# Substitutions in a minibinder against a Burkholderiaceae response regulatory domain

The binder covered a surface of helices and loops on a response regulatory domain-containing protein from Burkholderiaceae. This surface offered leucines, prolines and a tryptophan for nonpolar packing, with charged side chains among them.

Target sequence: MNKRAYESSTAQCALWNRRQLRLEREARRVLVASTERALAESLVKLFDLKGFPARFVADVSSLRHSVSEWQPHVLFIDTRLGGCANYALVRELRAHREDANRLVVAMSGFLPEEPLAALKEAGYDGHCRRPCPVWQMTDILDEFFACHLVR

Starting minibinder, 70 residues: GLTPREFAERITAKYIEGGISEADWIKLVRVEVALLVSDEGVKKEILRAAIEEFKDNPPVVEVLQRALDN

Modelled complex:
């Protein structure tokens, strides 16, 4: 009766965890990690236009480097990065002490759907099921940063 | 006409139904993003080019034409 957040939504994207984000400045950095460069470039352009500084990376080592060096607040990670359904990467990210201020969203498979329990157990805070609609991704960013922006 | 949300929903449905490849879906997402960041005159150029590119897929052309008719 009360278990259908994903079934009642025609949306491709949803969050199941909220993160406490304490911004001492108005930096709103977004990282897109995907091997689909053409898509990632378009997403970065749109996010930047909407006021979210954005970058993309196309492999696991670049992702690790960017997380360490740039400290993104939101990560959209294609679950195919580093191999299909490779959840070891997000588990690695969650092992760091600084992950409490990071939202990690899976860009996940839809047909077949990647099991939500596996995504949740691995440490993702939500998902955008491929194909990931751009306006739903920007809704996530607007909602997350609006809820967590500190003066 | 179609809103950006309606456009996205229709191309997503085409992919889910198996009516377009992932590569073609990515091209259509790029069209959608380009429309969102473009002036009205440029939007029409983008849509006309997309209609020509997808001319062998009438269901996709129908979606693009509806967006052009906005």

The binder's first helix lay against target Phe110, Pro131, Trp135 and Asp139. Its second helix ran along target Glu36, Ala38, Leu39, Ser42 and Leu49, and also reached Arg80 and Pro131. All structures and outcomes described here were predicted computationally, and none was tested by experiment.

## 1. L36E

L36E was predicted to be a roughly neutral change. Leu36, in the binder's second helix, had only grazed target Leu46. The glutamate rested against target Leu46 and Trp135 and formed a salt bridge with Lys50, while binder Val33 also gained contact with Leu46. The cost of removing water from a carboxylate may have offset these gains. The starting design remained the running best.

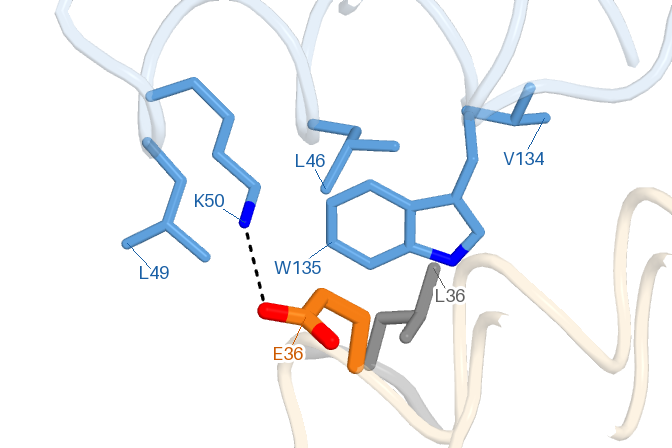
L36E is shown near target Leu46, Lys50 and Trp135, with the old side chain gray, the new one orange and target residues blue. Throughout, dashed lines are the polar contacts of just the one model drawn; the discussion ignores those that don't recur across predictions.

## 2. R30W

Taken on its own, R30W appeared to disfavor binding strongly in the prediction. Arg30, in the binder's second helix, had leaned on target Ala38, whereas the variant could not be placed reliably on the target. A rigid indole may not fit where a flexible arginine did, and the substitution was dropped.

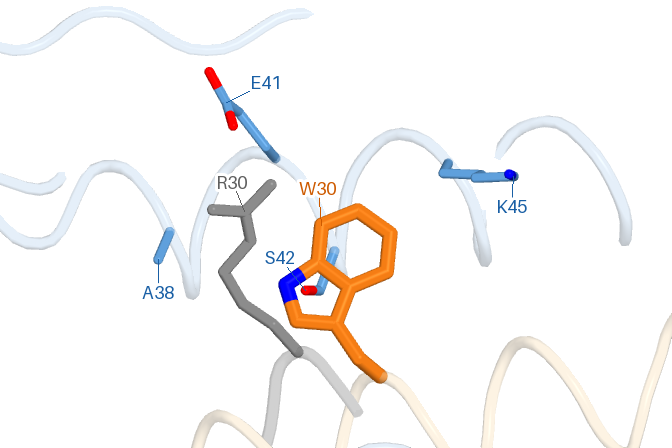
R30W is shown with target Ala38, Glu41, Ser42 and Lys45.

## 3. W25L

The predicted effect of W25L was to weaken binding. From the binder's second helix, Trp25 had spanned target Leu39 and Pro131, joining the helical and loop parts of the site. With leucine, no dependable binding arrangement emerged, perhaps because the smaller side chain could not cover both. Trp25 was kept.

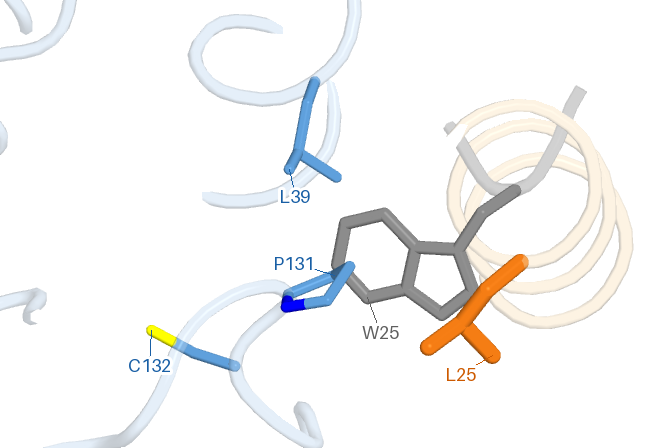
W25L is shown with target Leu39, Pro131 and Cys132.

## 4. E22A

As modelled, the E22A variant looked like a step backward. Glu22, in the binder's second helix, had formed a salt bridge with target Arg80 while lying near the like charge of target Glu36. Alanine could make neither interaction, and the binder's placement became uncertain. The attraction probably outweighed the repulsion, and Glu22 stayed.

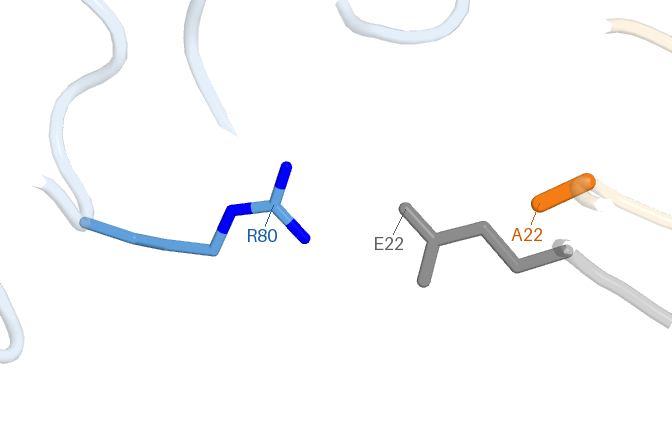
E22A is shown with target Arg80.

## 5. I16S/E22R/R30K

Set against I16S/E22R/R30K, the running best was predicted to be much the better binder. Binder Ile16, in the first helix, had contacted target Phe110, while Glu22 had paired with target Arg80 and Arg30 had met target Ala38. The variant had no trustworthy docked structure and was discarded. Placing a positive charge near Arg80 was a plausible liability, but the three effects could not be separated.

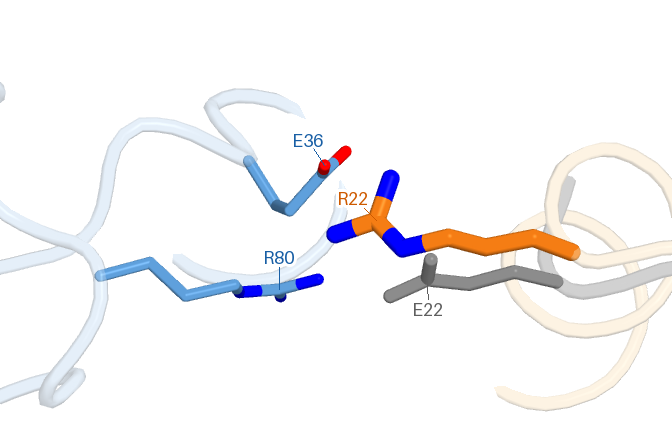
E22R is shown with target Glu36 and Arg80, with the variant superimposed on the earlier design's pose.

## 6. Y15A

Y15A gave a far better predicted binder. Tyr15, in the binder's first helix, had rested on target Pro131, whereas alanine made no persistent contact in this model. The gains lay elsewhere: binder Ile16 moved from target Phe110 to Pro131, binder Thr12 met target Cys132, and binder Glu22 added a salt bridge with target Arg130.

The bulky ring may have kept its neighbors from settling against the loop, so a residue that makes a contact can still be an obstacle. This variant became the running best.

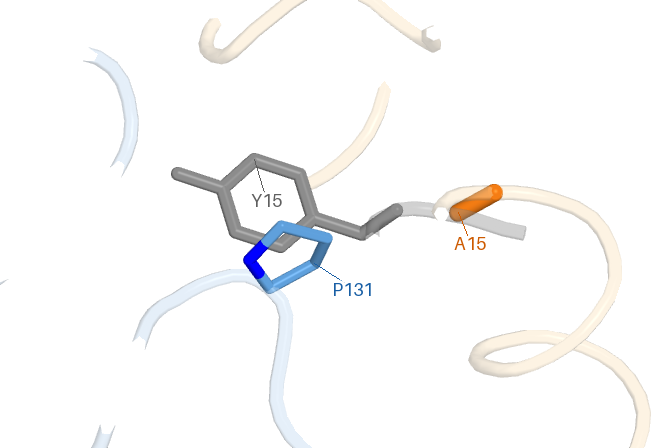
Y15A is shown with target Pro131, with the old binder superimposed on the new pose.

## 7. E22R/I26W/V33T

Taken together, E22R/I26W/V33T appeared to disfavor predicted binding strongly. All three lay in the binder's second helix. Arg22 paired with target Glu36, but gave up the bridges to Arg80 and Arg130 and sat near the latter's positive charge. Trp26 kept isoleucine's contacts with target Ala38 and Leu39 but lost Glu36. Thr33 only skimmed the target helix where valine had packed against Ser42 and Lys45. Any of these losses could have contributed, and none of the substitutions was retained.

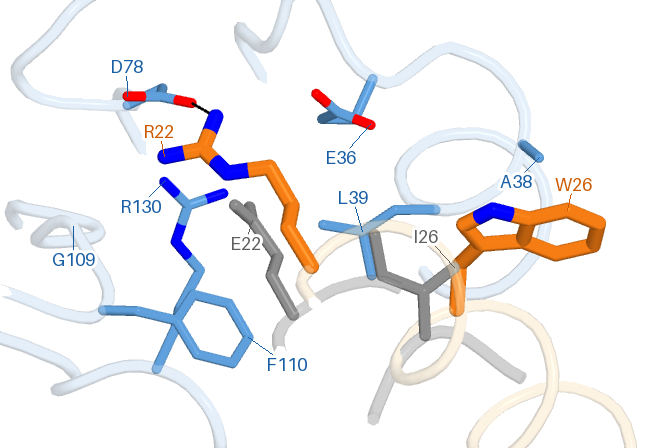
E22R and I26W are shown with target Glu36, Ala38, Leu39, Phe110 and Arg130.

## 8. A8Y

A8Y weakened the computed binding. Ala8, in the binder's first helix, had lightly touched target Pro133, Val134 and Trp135. Tyrosine brushed only Trp135, and the backbone hydrogen bond from binder Pro4 to that residue disappeared. The ring was probably too large for this close approach, and it was not carried forward.

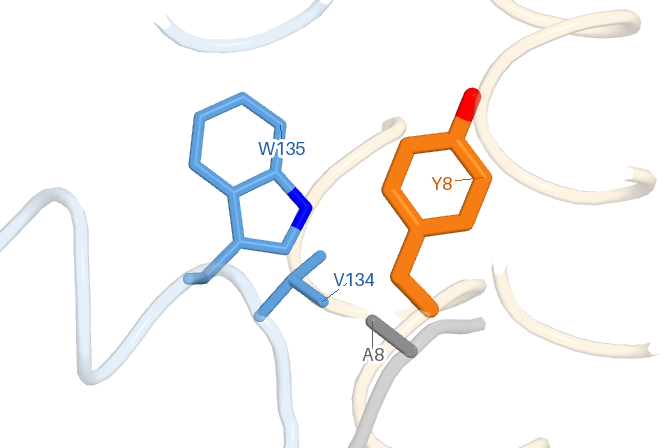
A8Y is shown with target Val134 and Trp135.

## 9. T12Y

In the prediction, the T12Y variant looked like a large step backward. Tyrosine contacted target Pro131, Cys132 and Pro133, as this first-helix threonine had, but the binder shifted. Target Trp135 gained contact with binder Glu9 while losing its hydrogen bond to Pro4 and its packing with Leu36, and binder Ile16 left target Pro131. Making room for the ring apparently disturbed the wider interface. Thr12 was kept.

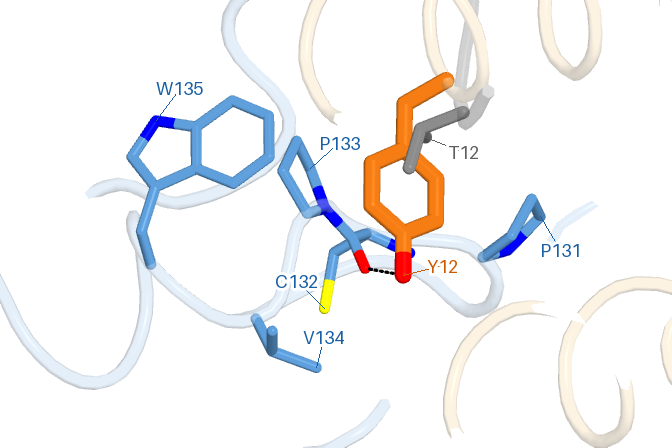
T12Y is shown with target Pro131 through Trp135.

## 10. I16R

With I16R, the variant was expected to roughly match the running best. Binder Ile16 had packed against target Tyr6 and Pro131. Arginine kept the Pro131 contact, hydrogen-bonded to target Gln12 and formed a salt bridge with target Glu113. Binder Ala8, Glu9 and Glu32 also gained contacts, but binder Pro4, Thr12 and Glu22 lost their links to target Trp135, Cys132 and Arg130, respectively. Gains and losses seemed to cancel, and the running best was unchanged.

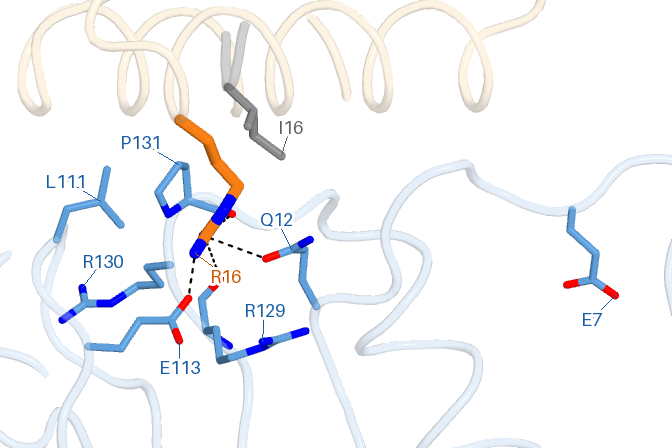
I16R is shown with target Gln12, Glu113 and Pro131.

## 11. R5H/A8D/W25Q

R5H/A8D/W25Q gave a far worse predicted binder. Binder His5 still lay on target Trp135 but lacked arginine's salt bridge to Asp139. Binder Gln25 reached only target Pro131, where tryptophan had also covered Leu39, Phe110, Arg130 and Cys132. Binder Asp8 improved on alanine's light contacts by hydrogen-bonding to the backbone of target Val134 and Trp135, yet the binder shifted and lost other interactions. The losses at positions 5 and 25 may have masked a useful contact at position 8. The set was dropped.

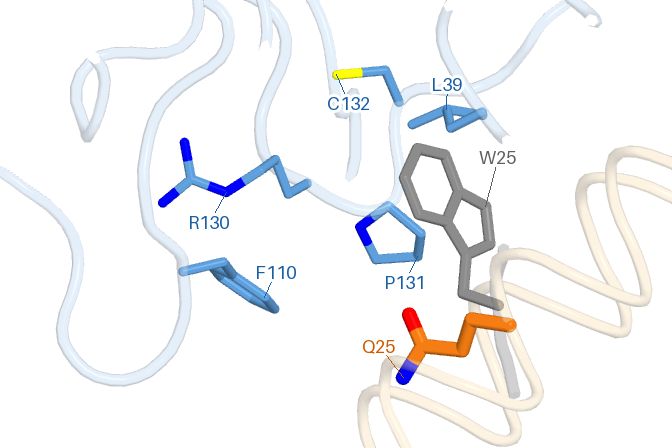
W25Q is shown with target Leu39, Phe110, Arg130, Pro131 and Cys132.

## 12. A8N/V37A/E40P

As a group, A8N/V37A/E40P appeared to favor binding in the model. Where alanine had made only glancing contact, binder Asn8 packed against target Trp135 and hydrogen-bonded to the backbone of Val134, a role suited to a compact amide. Binder Ala37 loosened valine's contact with target Leu49, and position 40, in the binder's third helix, made no lasting contact before or after. The hydrogen bond was the most visible gain, although no variant isolated it. All three substitutions entered the running best, joining Y15A.

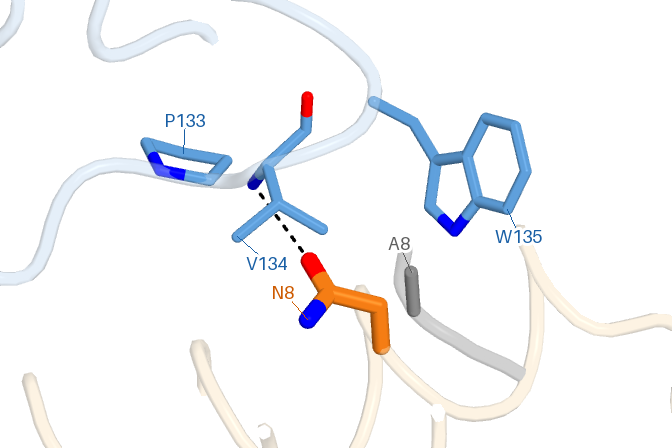
A8N is shown with target Pro133, Val134 and Trp135.

## 13. R5F/E6W/V29W

The predicted effect of R5F/E6W/V29W was to weaken binding greatly. Binder Arg5 had engaged target Trp135 and Asp139, Glu6 had lacked a stable partner, and Val29, in the second helix, had fitted against target Leu39 and Val134. The variant could not be docked with confidence and was set aside. Crowding at position 29 and loss of charge at position 5 were both possible causes.

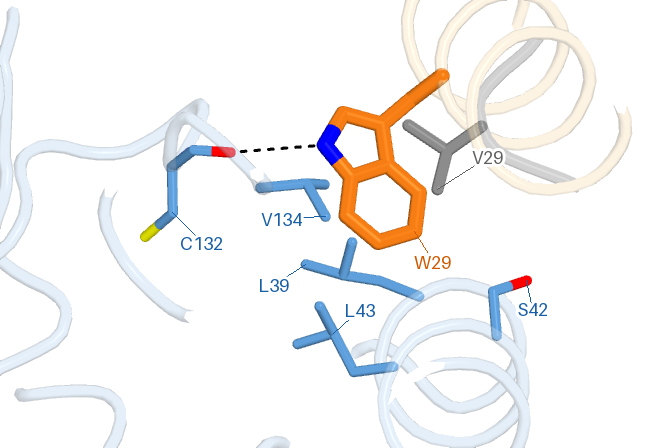
V29W is shown with target Leu39, Ser42, Leu43, Cys132 and Val134.

## 14. I26N

The I26N variant looked like a major setback for predicted binding. Binder Ile26 had covered target Glu36, Ala38 and Leu39, whereas asparagine retained only Leu39. A polar amide was probably a poor replacement for branched hydrocarbon on this largely nonpolar patch. Ile26 stayed.

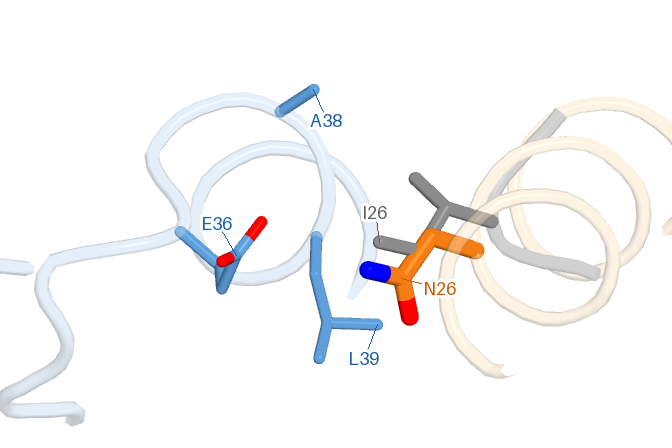
I26N is shown with target Glu36, Ala38 and Leu39.

## 15. T12F

Compared with T12F, the running best was expected to remain the better binder. In this background, binder Thr12 had packed against target Pro133. Phenylalanine added target Gln12, Pro131 and Cys132, and binder Trp25 gained a hydrogen bond to the Cys132 backbone. However, binder Pro4 left target Trp135, and Asn8 lost its bond to target Val134. As with tyrosine, a ring here seemed to cost interactions farther along the helix, and it was not kept.

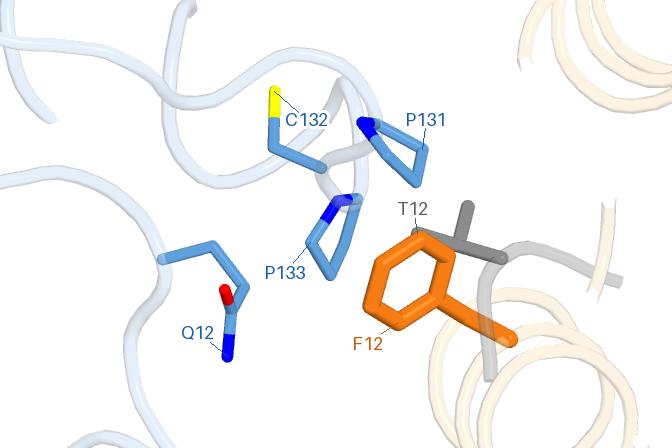
T12F is shown with target Gln12, Pro131, Cys132 and Pro133.

## 16. E32S

E32S gave a better predicted binder. Glu32, in the binder's second helix, had scarcely reached target Val134, whereas serine settled against Trp135. Binder Thr12 gained target Pro131, and binder Trp25 exchanged target Cys132 for Val134. Removing a long, charged side chain that had no salt bridge to the target may have allowed a closer fit to this nonpolar surface. The variant became the running best.

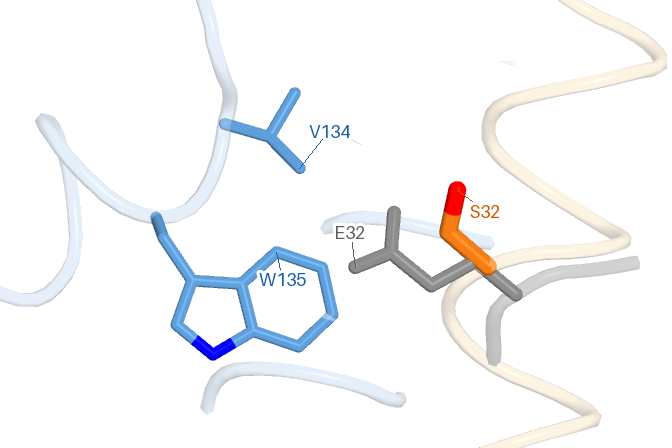
E32S is shown with target Val134 and Trp135.

## 17. V33R

On its own, V33R appeared to disfavor computed binding strongly. Binder Val33 had nestled against target Ser42, Lys45 and Leu46, and with arginine no reliable complex was obtained. Excess length and repulsion from Lys45 were plausible causes. The loose packing of threonine in variant 7 was also consistent with a preference for a compact nonpolar residue. Val33 was retained.

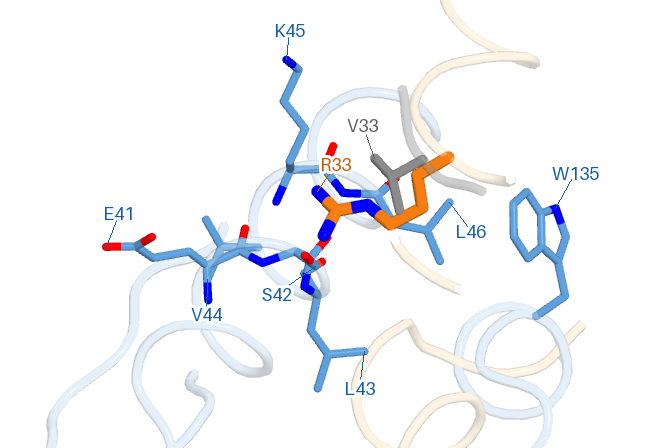
V33R is shown with target Ser42, Lys45 and Leu46, with the variant superimposed on the earlier design's pose.

## The overall best design

The best design was variant 16, which carried A8N/Y15A/E32S/V37A/E40P. It was predicted to bind far better than the start, and its interface was modelled with confidence.

Final sequence: GLTPREFNERITAKAIEGGISEADWIKLVRVSVALLASDPGVKKEILRAAIEEFKDNPPVVEVLQRALDN

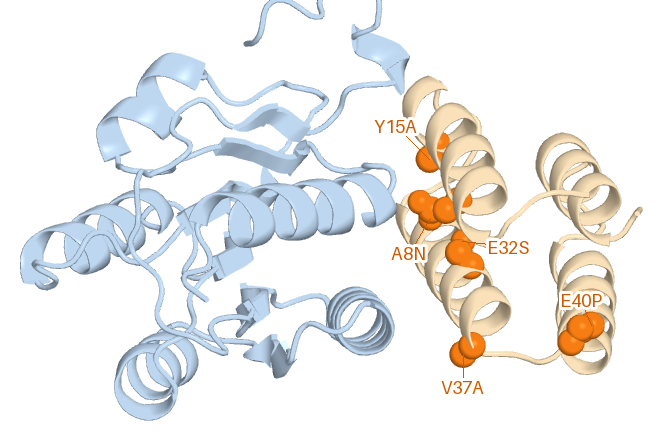
The whole final complex is shown with the target pale blue, the binder pale orange and the side chains that differ from the start as orange spheres.

## What this target wants from a binder

On the binder's second helix, the predictions favored a nonpolar face: a large aromatic Trp25 across target Leu39, Pro131 and Val134, Ile26 on target Ala38 and Leu39, and compact valines at positions 29 and 33. Serine was preferred to glutamate at position 32, beside target Trp135.

On the first helix, they favored small side chains facing target Pro131 through Trp135: alanine at 15, threonine at 12 and, on evidence from a combined variant, a hydrogen-bonding asparagine at 8. An acidic residue at binder position 22 complemented target Arg80, and binder Arg5 paired with target Asp139, although Arg5 was never varied alone. Binder positions 16 and 36 tolerated arginine and glutamate, respectively, without clear benefit.

The predictions disfavored aromatic rings at binder positions 8, 12, 15 and 30, smaller or polar replacements for Trp25 and Ile26, loss of the negative charge at 22, and arginine at 33.